The target is a NusB/RsmB/TIM44 domain-containing protein.

Target sequence: MINQYKGKNNPRVIVIQKLYGKFFNKDEIITFPKHRFKKFIKDIVNGTIERDDIINQEIKNHLNSDVNLKNLDKVFQVIIKSAIFEFLYKPKTSVKIIIKEYLNASNFFIEEAQTKYLNALLDKISKKLRNSNE

Starting nanobody, numbered sequentially along its chain: QVQLVESGGGLVQAGGSLRLSCAASGYTDDLLEMGWYRQAPGKERELVAGIIIARDITYYADSVKGRFTISRDNAKNTVYLQMNSLKPEDTAVYYCAASGGDSVKPSYWGQGTQVTVSS

Here is the predicted structure of the unmutated complex.
């Protein structure tokens, strides 16, 4: 109960839910709840959708030799795409913060063993898309 | 505040080439992306090509892949669009656009330059 309630306040949980709906549940209209970070949520959701072709290009260029994204659970695909958007378009937010925030958000969707795999994958992706020591 | 100035439009025969330039001036340090959009008569403005400034990552609309090339001169804050193998359907007003801060939606637009491709 407490974790479910706090998950609904987490801005990246909302991002994941909205993107999942758009990409996999055929949601055509995306609405955003009142939220302290509403602008941040809208920017990431809309940006990830609007730049899906670039995100797919970067996945193909940097990840297909290691991981076929289509073989992953749908929620993993959403988290990876959203994180890639932040790596590319949020250069002022450090890699460490982005990864930590998506791992925290993922706890509401996946089990702990899967979280370790997600951490390793996001770390590998960040090294392809960001310069060192960020 | 960023100002964008386009140049290089004109009239060209099908199969020909043009090179568009877009110079950015003002407070350019926070720009994340520059690119080209186009609008043909009676149509909505559409993305043509873009470049993510920090890593020079380029992307293209499917209709122009292999024919158009976007590039950037880092020293001059200038973006170029080399348009080869032009077709009549490429006829449009071409707009330079830039985004910065916290949104991928362009915050800055040039005035546009006409490209007309005749048969």
């Amino acid at each position: 109960m407490i974790n479910q309630y706090k998950g609904k306040n987490n801005p990246r949980v909302i991002v994941i839910q909205k993107l999942y709906g758009k990409f996999f549940n055929k949601d055509e209209i995306i609405t955003f709840p009142k939220h302290r970070f509403k602008k941040f949520i809208k920017d990431i959701v809309n940006g990830t959708i609007e730049r899906d072709d670039i995100i797919n290009q970067e996945i193909k260029n940097h990840l297909n030799s290691d991981v076929n994204l289509k073989n992953l659970d749908k929620v993993f695909q959403v988290i990876i795409k959203s994180a890639i958007f932040e790596f590319l378009y949020k250069p002022k937010t450090s890699v460490k913060i982005i990864i930590k925030e998506y791992l925290n958000a993922s706890n509401f969707f996946i089990e702990e063993a899967q979280t370790k795999y997600l951490n390793a994958l996001l770390d590998k992706i960040s090294k392809k898309l960001r310069n060192s020591n960020e | 505040q960023v100002q964008l100035v386009e140049s290089g439009g004109g009239l060209v025969q099908a199969g020909g080439s043009l090179r568009l330039s877009c110079a950015a001036s003002g407070y350019t340090d926070d720009l994340l992306e520059m690119g080209w959009y186009r609008q043909a008569p009676g149509k909505e403005r559409e993305l043509v090509a873009g470049i993510i400034i920090a890593r020079d990552i380029t992307y293209y609309a499917d209709s122009v892949k292999g024919r158009f090339t976007i590039s950037r001169d880092n020293a001059k804050n200038t973006v170029y669009l080399q348009m080869n193998s032009l077709k009549p359907e490429d006829t449009a007003v071409y707009y330079c656009a830039a985004s910065g801060g916290d949104s991928v939606k362009p915050s800055y637009w040039g005035q546009g330059t006409q490209v007309t491709v005749s048969s």

Every structure and binding outcome here is a computed prediction, and nothing was measured.

## Mutant 1

Problem: How does Leu32→Val + Ser103→Thr compare with the starting binder?

Solution: The calculation favors it, and both edits are kept. In CDR1, the shorter, branched Val32 retains leucine's contact with target Pro91 and also rests against Tyr89. In CDR3, Ser103 grazes target Asp43, whereas Thr103 has no stable partner. Binder Arg55 and Gly101 gain hydrogen bonds too, so the cause cannot be isolated.

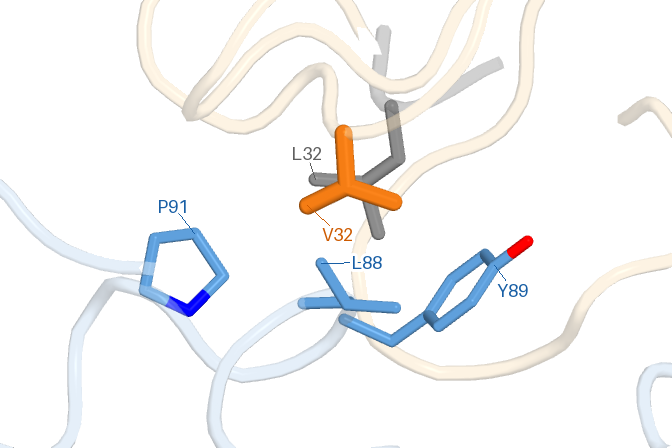
Leu32→Val, with the old side chain gray, the new one orange, and target Leu88, Tyr89 and Pro91 blue. Dashes in these pictures mark polar contacts in a single prediction; a bond that most other predictions lack is treated as absent in the text.

## Mutant 2

Problem: What does Glu33→Lys + Ile52→Asn + Tyr59→Gly + Gly101→Ala do to the best design so far?

Solution: It is strongly disfavored and discarded, with no reliable pose predicted. Binder Glu33 normally forms a salt bridge with target Arg51 and both packs against and hydrogen-bonds to Tyr89. Lysine could repel that arginine. The edits also remove the side chains covering target Leu88, Tyr89 and Ile54, and alter a residue whose backbone bonds to Lys90.

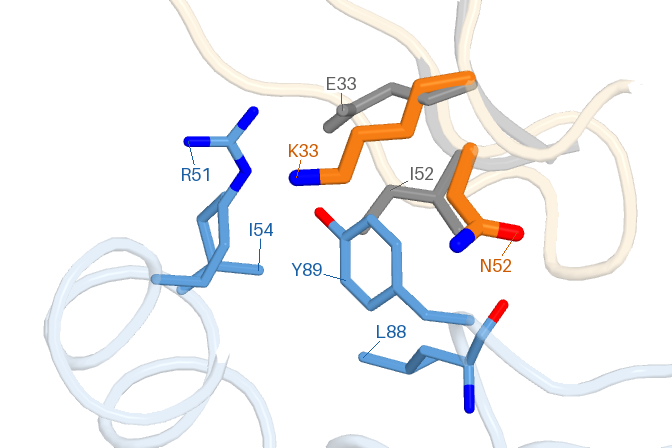
Glu33→Lys + Ile52→Asn, overlaid on the earlier pose beside target Arg51, Ile54, Leu88 and Tyr89.

## Mutant 3

Problem: How does Ala54→Lys in CDR2 fare?

Solution: This edit is favored and carried forward. Alanine only brushes target Leu88, and lysine makes no lasting contact. The backbone of binder Thr58 regains a hydrogen bond to target Gln57 that was lost in mutant 1, but the contacts do not clearly explain the gain.

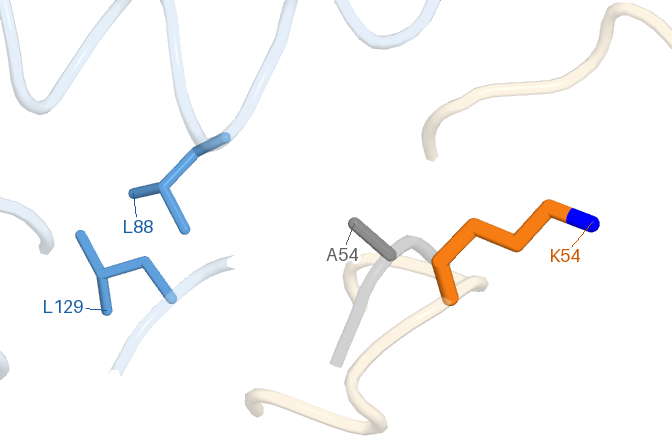
Ala54→Lys near target Leu88 and Leu129.

## Mutant 4

Problem: What follows from Glu33→His + Gly101→Ser?

Solution: The calculation strongly disfavors the pair, which is dropped. The binder can no longer be placed with confidence. Histidine, mostly neutral, is probably a poor substitute for glutamate opposite target Arg51. Binder Gly101 only skims target Tyr89 and Lys90, though losing its flexibility may also matter.

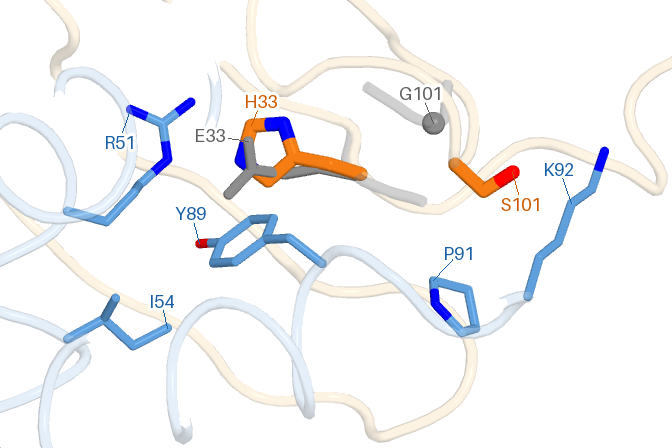
Glu33→His + Gly101→Ser with target Arg51, Ile54, Tyr89, Pro91 and Lys92.

## Mutant 5

Problem: What is the effect of Thr58→Ile in CDR2?

Solution: It is disfavored, so threonine stays. The backbone hydrogen bond to target Gln57 gives way to a glancing contact. Isoleucine may shift the local backbone, but the favored mutant 1 loses the same bond, making that loss an incomplete explanation.

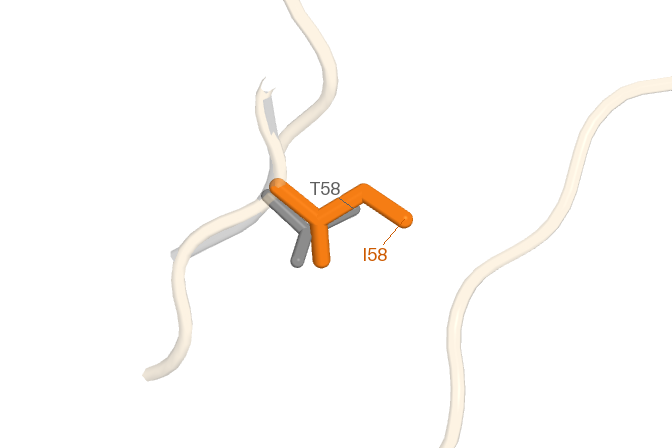
Thr58→Ile, with no target residue near enough to be drawn.

## Mutant 6

Problem: How does Ile57→Met + Thr103→Val compare with the best design so far?

Solution: It is disfavored by a wide margin, and neither edit is kept. Binder residue 57 trades packing against target Glu58 for Leu88. Where Thr103 grazes target Asp43, Val103 meets Phe85 and Tyr89 and makes backbone hydrogen bonds to Asp43 and Arg51.

Meanwhile, binder Thr58 loses its bond to target Gln57. Binder Arg55 leaves target Leu129 and Asn131, pairing with Glu134 but approaching the like-charged Arg130. These CDR2 disturbances may outweigh the new CDR3 contacts.

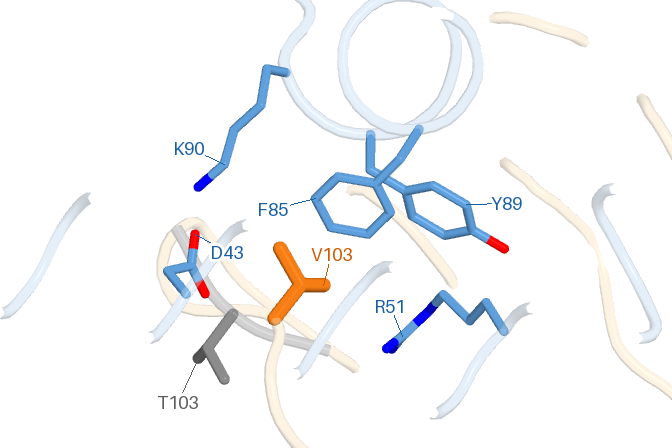
Thr103→Val with target Asp43, Arg51, Phe85, Tyr89 and Lys90.

## Mutant 7

Problem: What happens with Asp102→Gly in CDR3?

Solution: Favored by the calculation, this becomes the best design so far. Aspartate forms salt bridges with target Lys39 and Lys90 and a backbone hydrogen bond to Lys90, but sits near the negative Asp43. Glycine instead bonds backbone to backbone with target Tyr89, while binder Tyr59 gains packing and a hydrogen bond with target Arg51. Less repulsion and a more pliable loop plausibly repay the lost salt bridges.

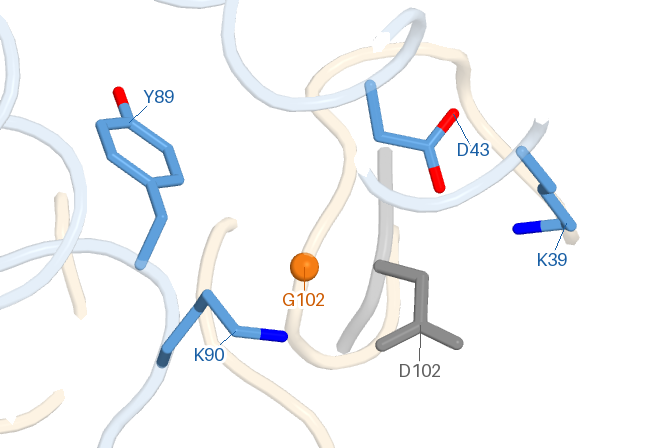
Asp102→Gly with target Lys39, Asp43, Tyr89 and Lys90.

## Mutant 8

Problem: How does Glu33→Tyr + Gly102→Trp + Thr103→Tyr + Val104→Gln fare?

Solution: The set is heavily disfavored and left behind. Without a dependable pose, the explanation rests on the old contacts. Tyr33 lacks the charge that pairs with target Arg51, and bulky rings at 102 and 103 may crowd CDR3. Polar glutamine replaces a valine nestled among target Gly47, Glu50, Arg51, Phe85 and Tyr89.

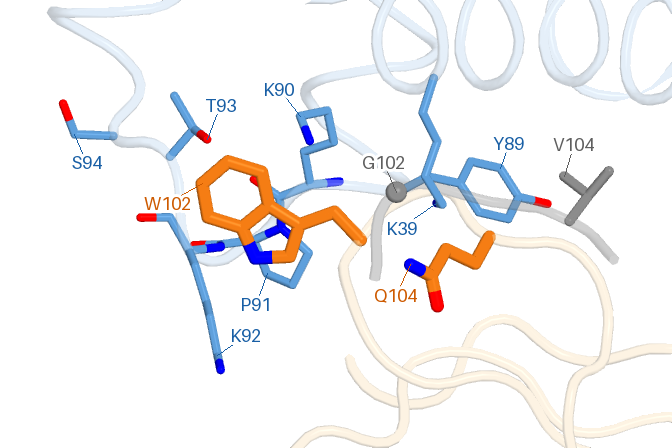
Val104→Gln + Gly102→Trp, overlaid on the earlier pose near target Lys39, Tyr89, Lys90 and Pro91.

## Mutant 9

Problem: What does Glu33→Tyr + Val104→Asp do?

Solution: The calculation strongly disfavors it, and the best design so far stands. No trustworthy pose emerges. Besides removing glutamate's salt bridge to target Arg51, the pair puts a negative charge where valine packs beside target Glu50 and Phe85. Either change could be costly.

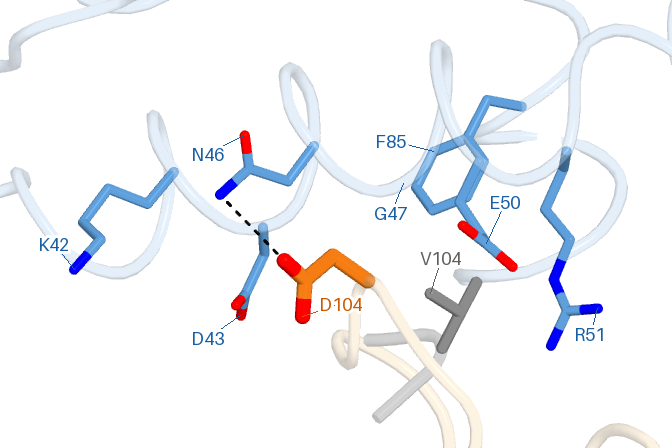
Val104→Asp among target Asp43, Gly47, Glu50, Arg51 and Phe85.

## Mutant 10

Problem: What is the result of Glu33→Asp + Gly102→Leu?

Solution: This pair is sharply disfavored and is not kept. Its placement on the target is uncertain. Aspartate preserves the charge but has less reach toward target Arg51 and Tyr89, while leucine may hinder the backbone bond that glycine makes with target Tyr89. Their effects cannot be separated.

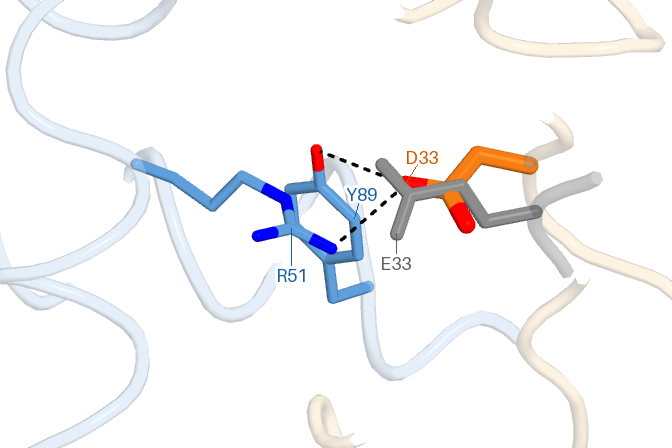
Glu33→Asp beside target Arg51 and Tyr89.

## Mutant 11

Problem: How does the binder respond to Val32→Arg + Glu33→Asp + Tyr59→Leu + Gly102→Ala?

Solution: The mutant is strongly disfavored and set aside. Asp33 retains the links to target Arg51 and Tyr89, but in a different pose. Residue 32 leaves target Pro91 and pairs with Asp43, close to the positive Arg51. Leu59 meets target Gln57 instead of Arg51 and Ile54, and Ala102 rests on target Asp43 without the backbone bond to Tyr89. Keeping the salt bridge at 33 thus seems insufficient by itself.

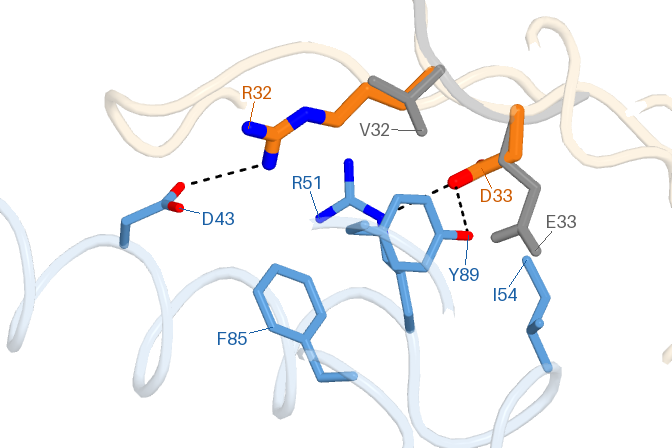
Val32→Arg + Glu33→Asp, with the old binder overlaid on the new pose near target Asp43, Arg51 and Tyr89.

## Mutant 12

Problem: What comes of Asp29→Ser + Arg55→Pro + Gly100→Glu + Ser107→Ala?

Solution: The calculation favors the combination, and all four edits are kept. Binder positions 29, 100 and 107 have no persistent target contact before or after. Pro55 gives up arginine's hydrogen bond to the target Lys128 backbone and its packing against Leu129, only brushing Leu88 and Leu129. Proline might stiffen CDR2 usefully, but the contacts do not explain the improvement.

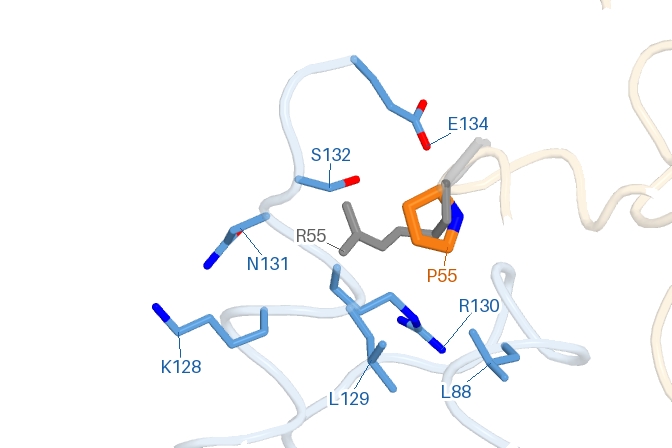
Arg55→Pro near target Leu88, Lys128, Leu129 and Arg130.

## Mutant 13

Problem: How does Val104→His in CDR3 fare?

Solution: It is strongly disfavored, so valine stays. Histidine still touches target Gly47 and Glu50 and adds a hydrogen bond to Glu50, but loses valine's packing with Arg51, Phe85 and Tyr89. Binder Tyr59 also stops packing against target Arg51. This lone edit suggests that the site suits a compact, nonpolar side chain better than a larger polar ring.

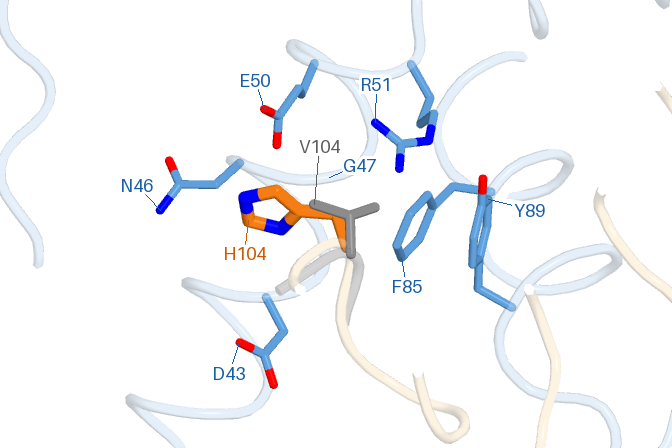
Val104→His among target Gly47, Glu50, Arg51, Phe85 and Tyr89.

## Mutant 14

Problem: What happens with Glu33→Arg + Gly102→Ala?

Solution: The calculation disfavors the pair by a large margin, and it is dropped. No convincing pose is found. Arginine would set a positive charge opposite target Arg51, and alanine may restrict the backbone that bonds to target Tyr89.

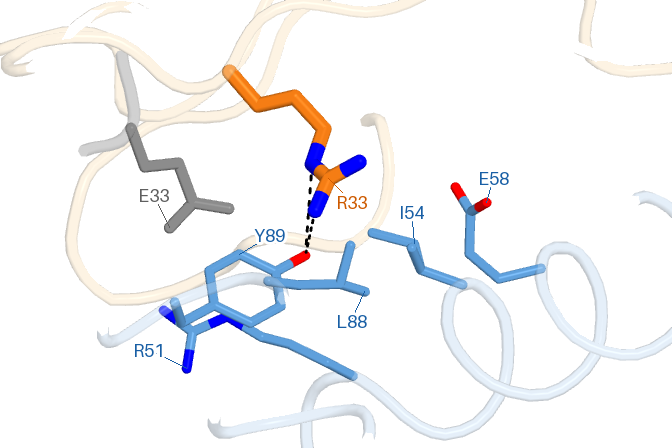
Glu33→Arg with target Arg51, Ile54, Glu58, Leu88 and Tyr89.

## Mutant 15

Problem: How does Ser29→Gly + Asp30→Ser + Gly102→Asp + Ala107→Ser compare with the best design so far?

Solution: It is heavily disfavored and not adopted. Ser30 loses aspartate's salt bridge to target Lys92. Asp102 returns a negative charge near target Asp43 and forfeits the backbone bond to Tyr89, while binder Thr103 slips off target Asp43. Positions 29 and 107 still lack stable contacts, so the edits at 30 and 102 are the likelier causes.

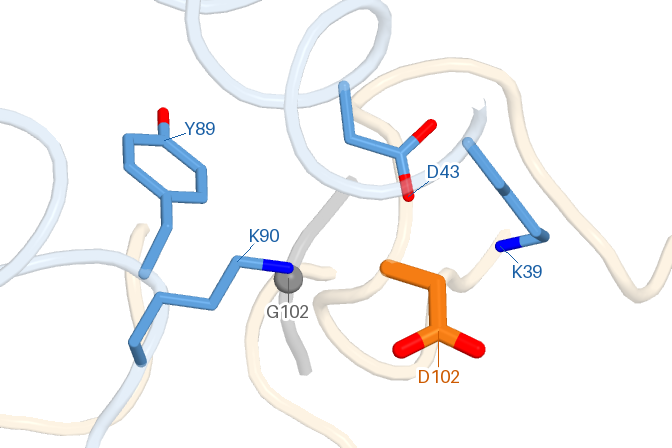
Gly102→Asp with target Lys39, Asp43, Tyr89 and Lys90.

## What the predictions favor

The best design overall is mutant 12, which the calculation strongly favors over the start and models with a confident interface. It carries Asp29→Ser + Leu32→Val + Ala54→Lys + Arg55→Pro + Gly100→Glu + Asp102→Gly + Ser103→Thr + Ser107→Ala.

Final sequence: QVQLVESGGGLVQAGGSLRLSCAASGYTSDLVEMGWYRQAPGKERELVAGIIIKPDITYYADSVKGRFTISRDNAKNTVYLQMNSLKPEDTAVYYCAASEGGTVKPAYWGQGTQVTVSS

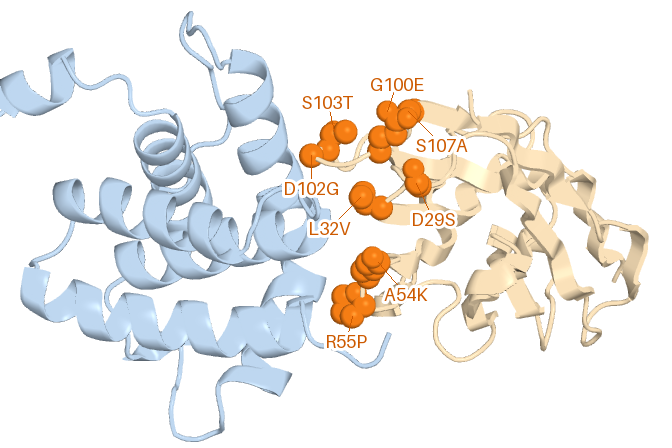
The final complex, with the target pale blue, the binder pale orange and side chains that differ from the start as orange spheres.

The predictions favor a binder centered on target Arg51 and Tyr89. Glutamate at binder position 33 engages both, compact nonpolar valine at 104 packs against them and target Phe85, and glycine at 102 bonds to the Tyr89 backbone. Around this core, Tyr59 meets target Arg51 and Ile54, Asp30 pairs with target Lys92, and nonpolar Val32, Ile52 and Ile57 supply packing.

The predictions argue against larger polar or charged residues at 104, an acid at 102 near target Asp43, and isoleucine at 58. Every mutant replacing Glu33 is also strongly disfavored, although each carries other edits that may share the cost.